# Fitting a minibinder into the groove of a fimbrial protein

A phenylalanine lines a long hydrophobic groove in our target, a fimbrial protein from Kluyvera. A 77-residue minibinder lays its first strand along this groove, pairing with the target's backbone on both sides. Nothing here is measured: structures and outcomes alike are computed predictions.

Target sequence: MNNKIKTMRSIIGYCLLLPFIQCWGGDNVPVHVTGAVTGSPCTISNDSVQQTIDLGHDISNLSLKNPGSSTDWVTFNINLEACPEATKTVFMSAHGTSDDDNPADMYKNTGDATNVAVQVQSQTGEALGDGKTLKGTIINNAYSYKLRARIYTQKGKPGPGEVSASMTVTFEYQ

Starting binder: MLNITFKADFDPLIWFEIKGYDENGDKEVYIDAVIKITLDGDEFDVEIIEADKDVSDYDLEFDIPESILEYVKKKSQ

The predicted pose of the binder on its target:
Amino acid sequence: MNNKIKTMRSIIGYCLLLPFIQCWGGDNVPVHVTGAVTGSPCTISNDSVQQTIDLGHDISNLSLKNPGSSTDWVTFNINLEACPEATKTVFMSAHGTSDDDNPADMYKNTGDATNVAVQVQSQTGEALGDGKTLKGTIINNAYSYKLRARIYTQKGKPGPGEVSASMTVTFEYQ
Amino acid sequence: MLNITFKADFDPLIWFEIKGYDENGDKEVYIDAVIKITLDGDEFDVEIIEADKDVSDYDLEFDIPESILEYVKKKSQ
């Protein structure tokens, strides 16, 4: 209470002593509010705390002979729940180390296998590579990102070894 | 922030270029193959699953890199 009164009195008093700068004193400075309304976050469900998506064990190297071959899609979800009533929209942004040949939706393999990348999309085929964003509309205080990933080989004939890739997602709410 | 890791591995079938010699031993050829390497006790067994040429026409030189043999050991455990 005292700090508010002291600040207001000092500012107002100073402006009244300077008639040539009357736009400083006594006037209401228009407050131009810019920016988006930011909503409070949802809770990421425990079912979505899968930190590891298994794209296959003992994948057939024979099935990946030709350039542009891929494994079948493996689906996974990121489920948001307990969304605040005022929160209506969510944007999920993906980040990671892009594949050099296919940066829009593929992540570089850091495992020992050669000539492979991990492709990640929405279930409807929207690219989810580094720098991509998926919009969600929250209904009933929840939203589910339905996603899919697979192994892809640009050159075909992948080398032996393990596949490992990582994607980080962040959320913005409105 | 959520971190997602994607994991996979391949079967022990390996794309491998085999060096071969024709019947006179003078002409080198290269055979694109798929091989299977299995561990039987302390010995490696190599099987040719697929090849782009009839391997019986050539004298074959198998030189399997040690990194592949170590991978096969790891996979067999």

Each trial makes mutations in the parent sequence, meaning the best binder so far.

## The groove strand and its exit loop

Would p.Ile4Val with p.Lys74Ala be expected to raise or lower binding? Neither; predicted binding is about the same, so the parent sequence stays. The binder's smaller Val4 keeps target Phe76 and trades packing against Ile78 for Met167. Binder Ala74 gives up a salt bridge to target Glu162, which suggests that this charge pair is dispensable.

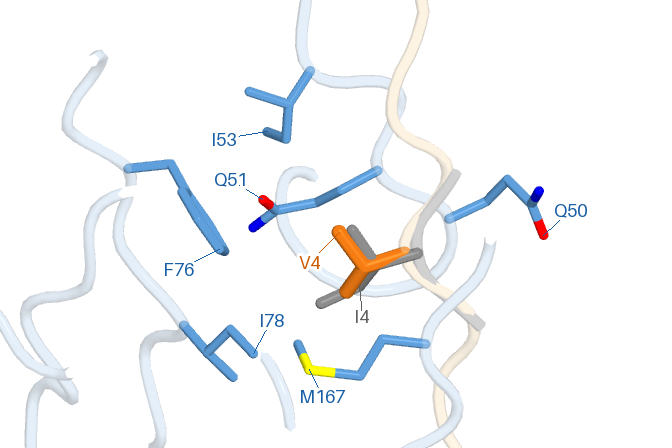
p.Ile4Val near target Phe76, Ile78 and Met167, with the old side chain gray, the new one orange and target residues blue. These views use one predicted model apiece and draw its polar contacts as dashes; the text goes by what most predictions agree on, which may be fewer bonds.

Would a variant with p.Ile4Leu, p.Phe10Ser and p.Tyr71Phe bind better or worse? Better, by prediction, and all three are carried forward. Binder Leu4 adds contacts with target Gln51 and Val169, while Phe71 stays against target Pro160 and Gly161. In the binder's loop, Ser10 exchanges broad hydrophobic packing for hydrogen bonds to target Gly161. No single mutation can take the credit.

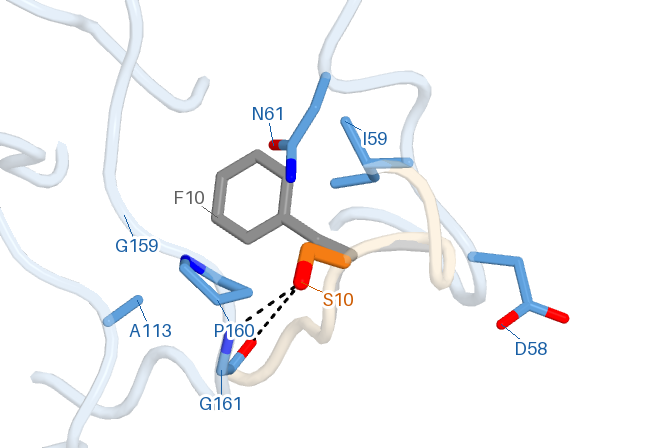
p.Phe10Ser among target Ile59, Asn61, Pro160 and Gly161.

Is p.Ser10Asp with p.Glu50Ala worth making? Probably not; binding is predicted to fall sharply. Binder Asp10 loses the bonds to target Gly161, Ala50 settles against target Leu62, and contacts slip along the groove strand. A charge may be unwelcome at this largely nonpolar end of the groove, though the two mutations are not separated.

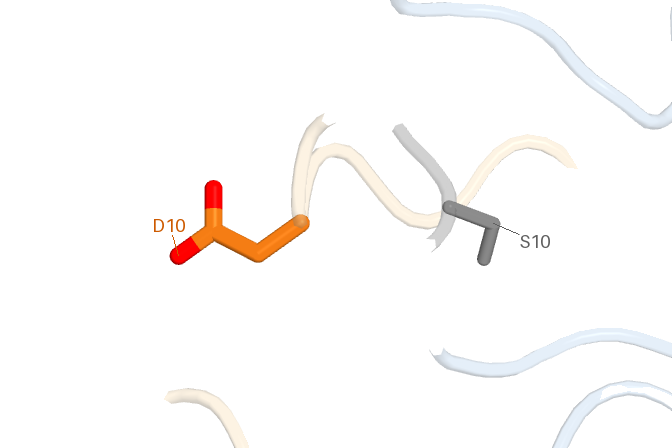
p.Ser10Asp, with the old binder laid onto the new pose and no target residue close enough to draw.

## The sheet and strand around target Asn61 and Leu62

Should p.Leu13Val with p.Trp15Phe raise or lower binding? Raise it, the prediction says, and this becomes the parent sequence. On the binder's second strand, Val13 packs against target Asn61 instead of Leu62, and Phe15 reaches target Pro158. A salt bridge from binder Glu50 to target Lys65 appears as one from binder Asp32 to target Lys157 disappears. Smaller side chains may let the sheet sit more comfortably.

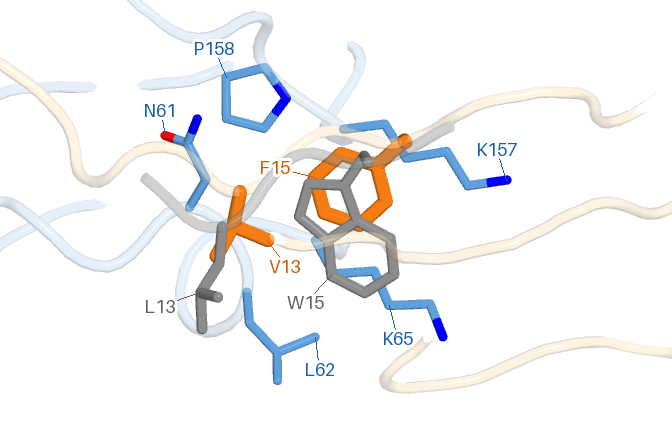
p.Trp15Phe and p.Leu13Val beside target Asn61, Leu62, Lys65, Lys157 and Pro158.

Would the p.Val34Thr variant bind better or worse? Far worse, as modelled. On the binder's third strand, Thr34 only grazes target Leu62, and binder Lys7 loses its hydrogen bond to target Ser164. These small shifts hardly explain the drop. Replacing a methyl with a hydroxyl may also disturb the binder's own packing.

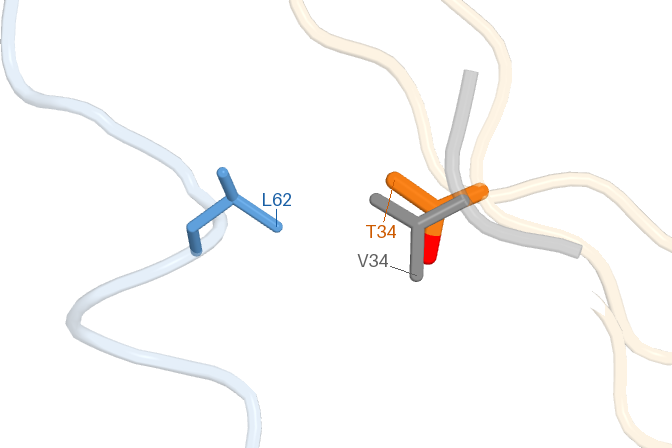
p.Val34Thr next to target Leu62.

Is it worth combining p.Ala8Val, p.Asp11Leu and p.Val34Met? Probably not; a large loss of binding is predicted. Binder Val8 and Met34 keep their partners and add target Gly56 and Asn61, respectively. Binder Leu11, however, lets go of the target loop from Asp58 to Asn61, where aspartate makes hydrogen bonds. That loss is a plausible cause, as is crowding by the larger side chains.

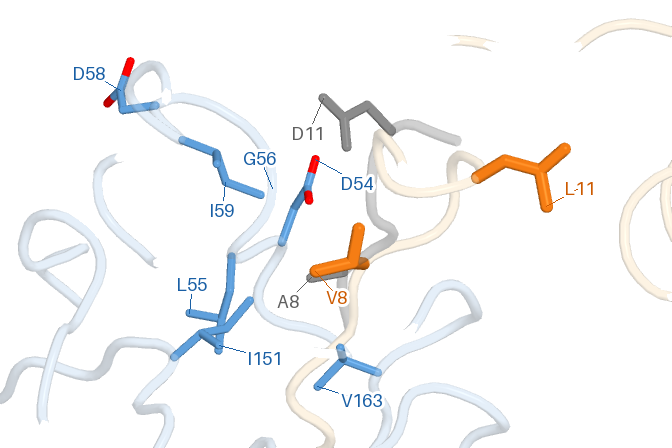
p.Ala8Val and p.Asp11Leu with target Leu55, Asp58, Ile59, Ile151 and Val163.

Would p.Lys7Arg, p.Phe15Tyr and p.Thr38Asp together raise or lower binding? Neither; little change is expected, and the parent sequence stands. Binder Arg7 loses target Ser164 but keeps its backbone pairing, which may matter more. Binder Tyr15 adds hydrogen bonds to the backbone of target Asn61 and Leu62. Position 38 makes no lasting target contact either way.

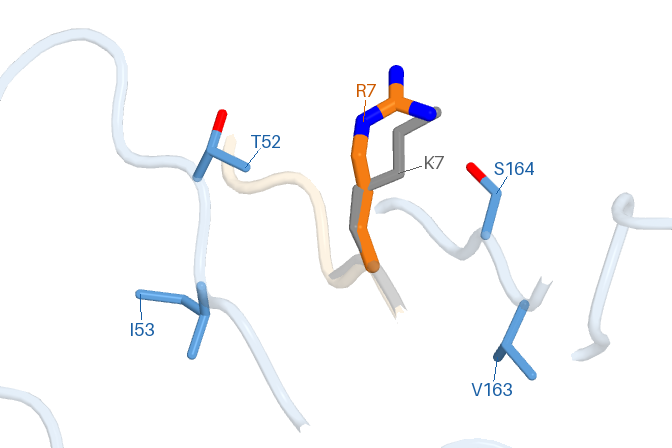
p.Lys7Arg beside target Thr52, Ile53, Val163 and Ser164.

## The groove and its flanking loops

Would p.Leu4Ile alone bind better or worse? About the same, by prediction, so leucine stays. Binder Ile4 gives up target Ile53 and Val169 and touches Gln51, while keeping Phe76, Ile78 and the backbone bond to Met167. This pocket seems to accept several aliphatic shapes, hinting that the earlier three-mutation gain owes little to leucine.

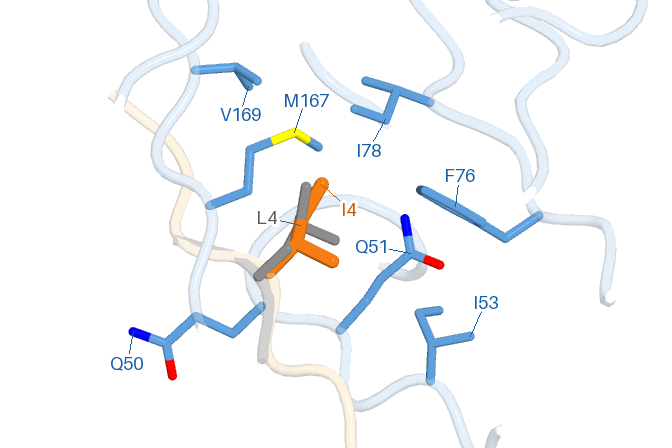
p.Leu4Ile among target Gln51, Phe76, Ile78, Met167 and Val169.

Are p.Met1Tyr, p.Asp11Val and p.Glu50Leu worth a place? Probably not; modelled binding falls steeply. Binder Val11 loses packing against target Ile59 and Ser60, along with the hydrogen bond to Asn61. Binder Leu50 swaps the salt bridge with target Lys65 for contact with Leu62, and binder Tyr1 keeps target Thr168 but loses Thr170. The missing polar contacts may be responsible.

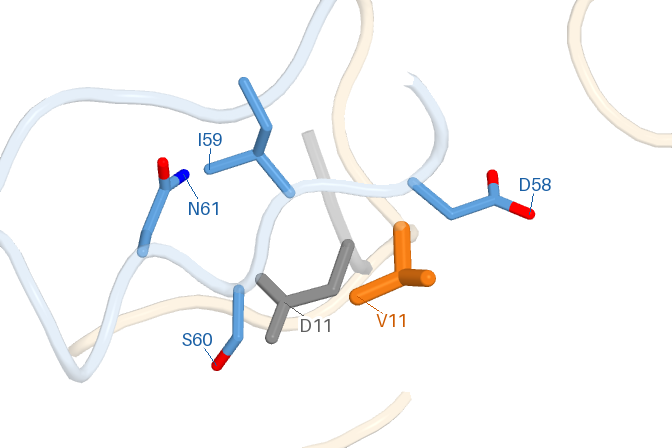
p.Asp11Val beside target Asp58, Ile59, Ser60 and Asn61.

Would p.Phe15Tyr by itself raise or lower binding? Neither, in the prediction, and phenylalanine is kept. Binder Tyr15 gains a hydrogen bond to the backbone of target Asn61 and loses Pro158, while still lying against Lys65 and Lys157. The new bond may only repay the cost of taking a hydroxyl out of water.

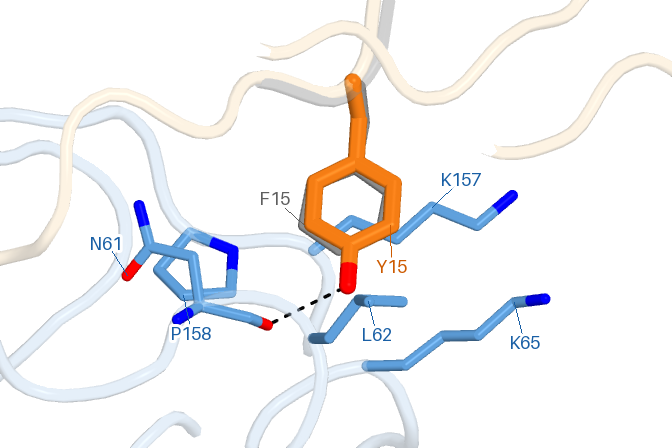
p.Phe15Tyr with target Asn61, Lys65, Lys157 and Pro158.

Would the p.Ile68Trp variant bind better or worse? Much worse, as computed. From the binder's helix, Trp68 still meets target Pro160 and adds Gly159. Elsewhere, hydrogen bonds to target Ser164 and His57 vanish, and binder Asp9 and Asp11 approach the like charges of target Glu162 and Asp58. The bulky ring seems to push the interface out of position.

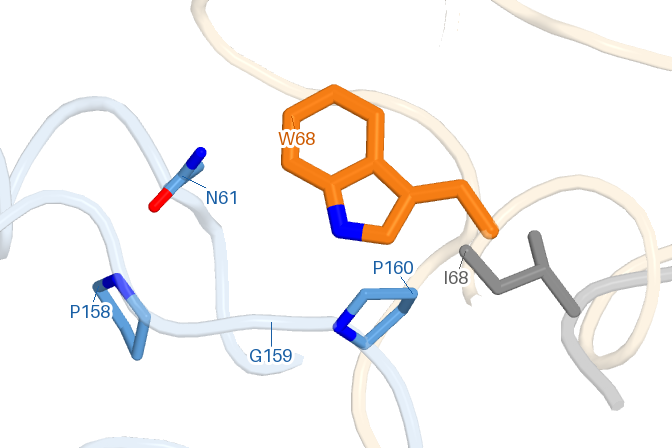
p.Ile68Trp near target Pro158, Gly159 and Pro160.

Is p.Phe16Met worth making? Probably, yes; a gain in binding is predicted, and it joins the parent sequence. Neither side chain at this position on the binder's second strand keeps contact with the target, and binder Val34 actually loses its packing against target Leu62. The contacts do not explain the gain, which might arise within the binder's fold.

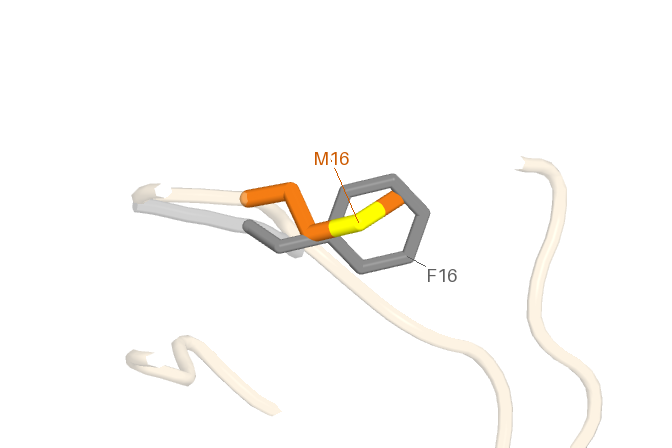
p.Phe16Met, with no target residue near enough to draw.

Should p.Ala8Gly, p.Asp11Ser and p.Phe71Tyr raise or lower binding? Lower it, according to the prediction. Without a methyl group, binder Gly8 no longer packs against target Leu55, Ile151 and Val163. Binder Ser11 bonds to the backbone of target Ile59 but loses Ser60 and Asn61. Binder Tyr71 adds a hydrogen bond to target Gly161, which apparently does not compensate.

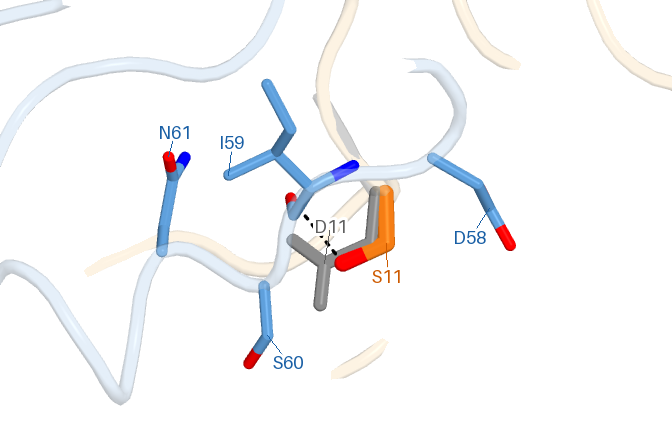
p.Asp11Ser alongside target Asp58, Ile59, Ser60 and Asn61.

Would a variant with p.Met1Asp, p.Leu4Ile and p.Ser10Phe bind better or worse? Worse, as modelled. Binder Asp1 adds target Thr170, and Ile4 trades packing against target Val169 for Met167. Binder Phe10 regains a hydrophobic patch including target Ile59, Leu64 and Val116, but lacks serine's side-chain bond to Gly161, and binder Ala8 loses target Ile151. Isoleucine alone is neutral in an earlier parent sequence, so suspicion falls on positions 1 and 10.

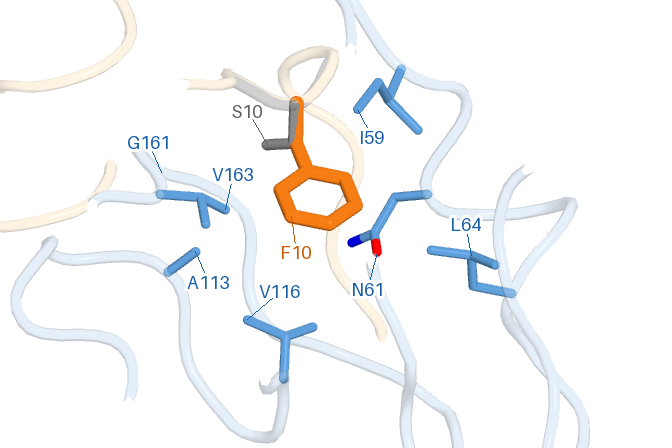
p.Ser10Phe among target Ile59, Leu64, Ala113, Val116 and Gly161.

## The charged rim and the groove floor

Is p.Asp9Gln worth it? Not for binding; no change is expected, so aspartate stays. Binder Gln9 removes a like charge near target Asp58 and moves a side-chain hydrogen bond from target His57 to Glu162. Its backbone bonds to target Gly56, Asp58 and Ile59 persist, and they may be this position's main contribution.

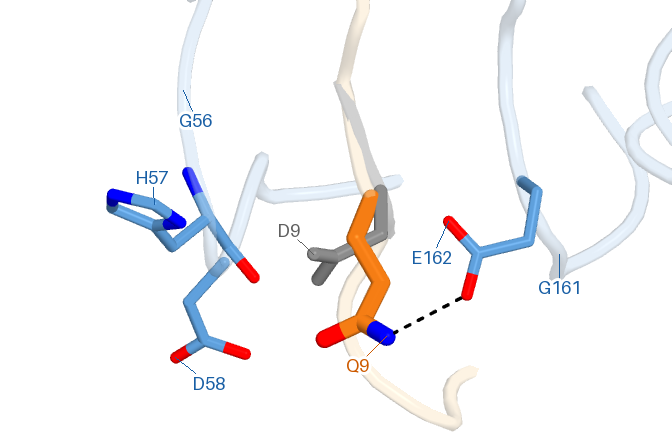
p.Asp9Gln near target His57, Asp58 and Glu162.

Would p.Leu4Phe, p.Ala8Arg and p.Phe15Gln raise or lower binding? Lower it greatly, by prediction. The binder cannot be placed reliably, so there are no new contacts to read. A long, charged arginine seems ill suited to alanine's spot among target Leu55, Ile151 and Val163. Extra bulk at binder position 4 or the missing ring at 15 could also contribute.

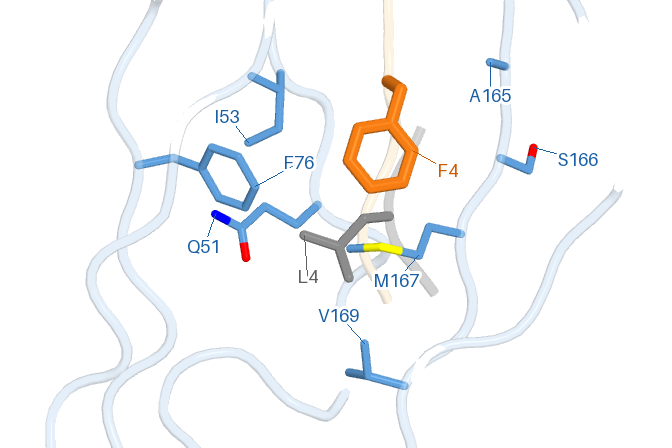
p.Leu4Phe, with the variant laid onto the earlier design's pose, near target Ile53, Phe76, Met167 and Val169.

Would the p.Lys75Arg variant bind better or worse? Neither; it is predicted to bind about as well, and lysine stays. Both side chains reach from the binder's helix to form a salt bridge with target Asp58, so either positive charge appears to serve.

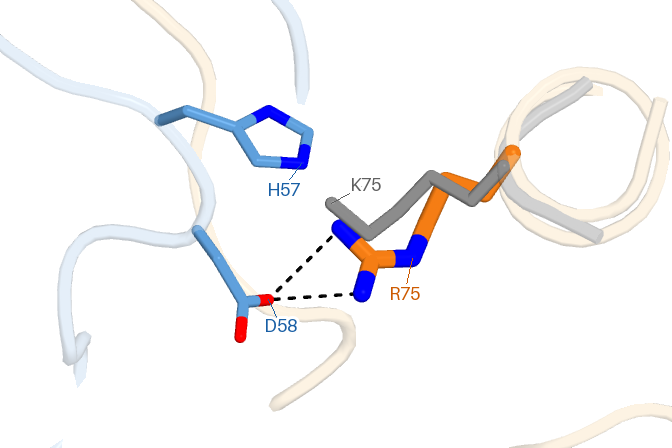
p.Lys75Arg beside target His57 and Asp58.

## The whole interface

The best design carries p.Ile4Leu, p.Phe10Ser, p.Leu13Val, p.Trp15Phe, p.Phe16Met and p.Tyr71Phe. It is predicted to bind far better than the starting binder, with a confidently modelled interface.

Final binder: MLNLTFKADSDPVIFMEIKGYDENGDKEVYIDAVIKITLDGDEFDVEIIEADKDVSDYDLEFDIPESILEFVKKKSQ

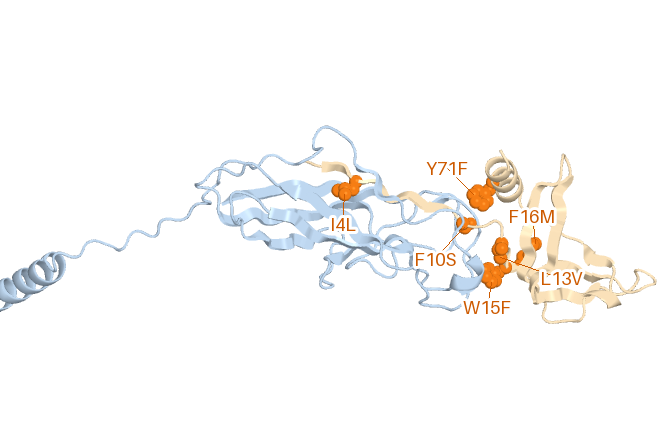
The final complex, with the target pale blue, the binder pale orange and side chains that differ from the start as orange spheres.

The predictions favor a binder strand that pairs with both edges of the groove and points nonpolar side chains into it. Binder position 4 suits a medium aliphatic residue against target Phe76, and position 8 suits alanine. Binder Leu2 and Phe6 also fill the groove, though neither is varied.

Where the strand exits, the favored binder has Ser10 bonding to target Gly161 and Asp11 holding the target loop from Asp58 to Asn61. Every replacement of Ala8, Ser10 or Asp11 fares worse, although always alongside other mutations.

On the binder's sheet, the predictions favor Val13 together with Phe15 or Tyr15, plus Met16 and Val34. Its helix rests Ile68 and Phe71 against target Pro160 and offers lysine or arginine to target Asp58. The clearest things to avoid are polar threonine at binder position 34 and bulky tryptophan at 68, since each alone causes a large predicted loss of binding.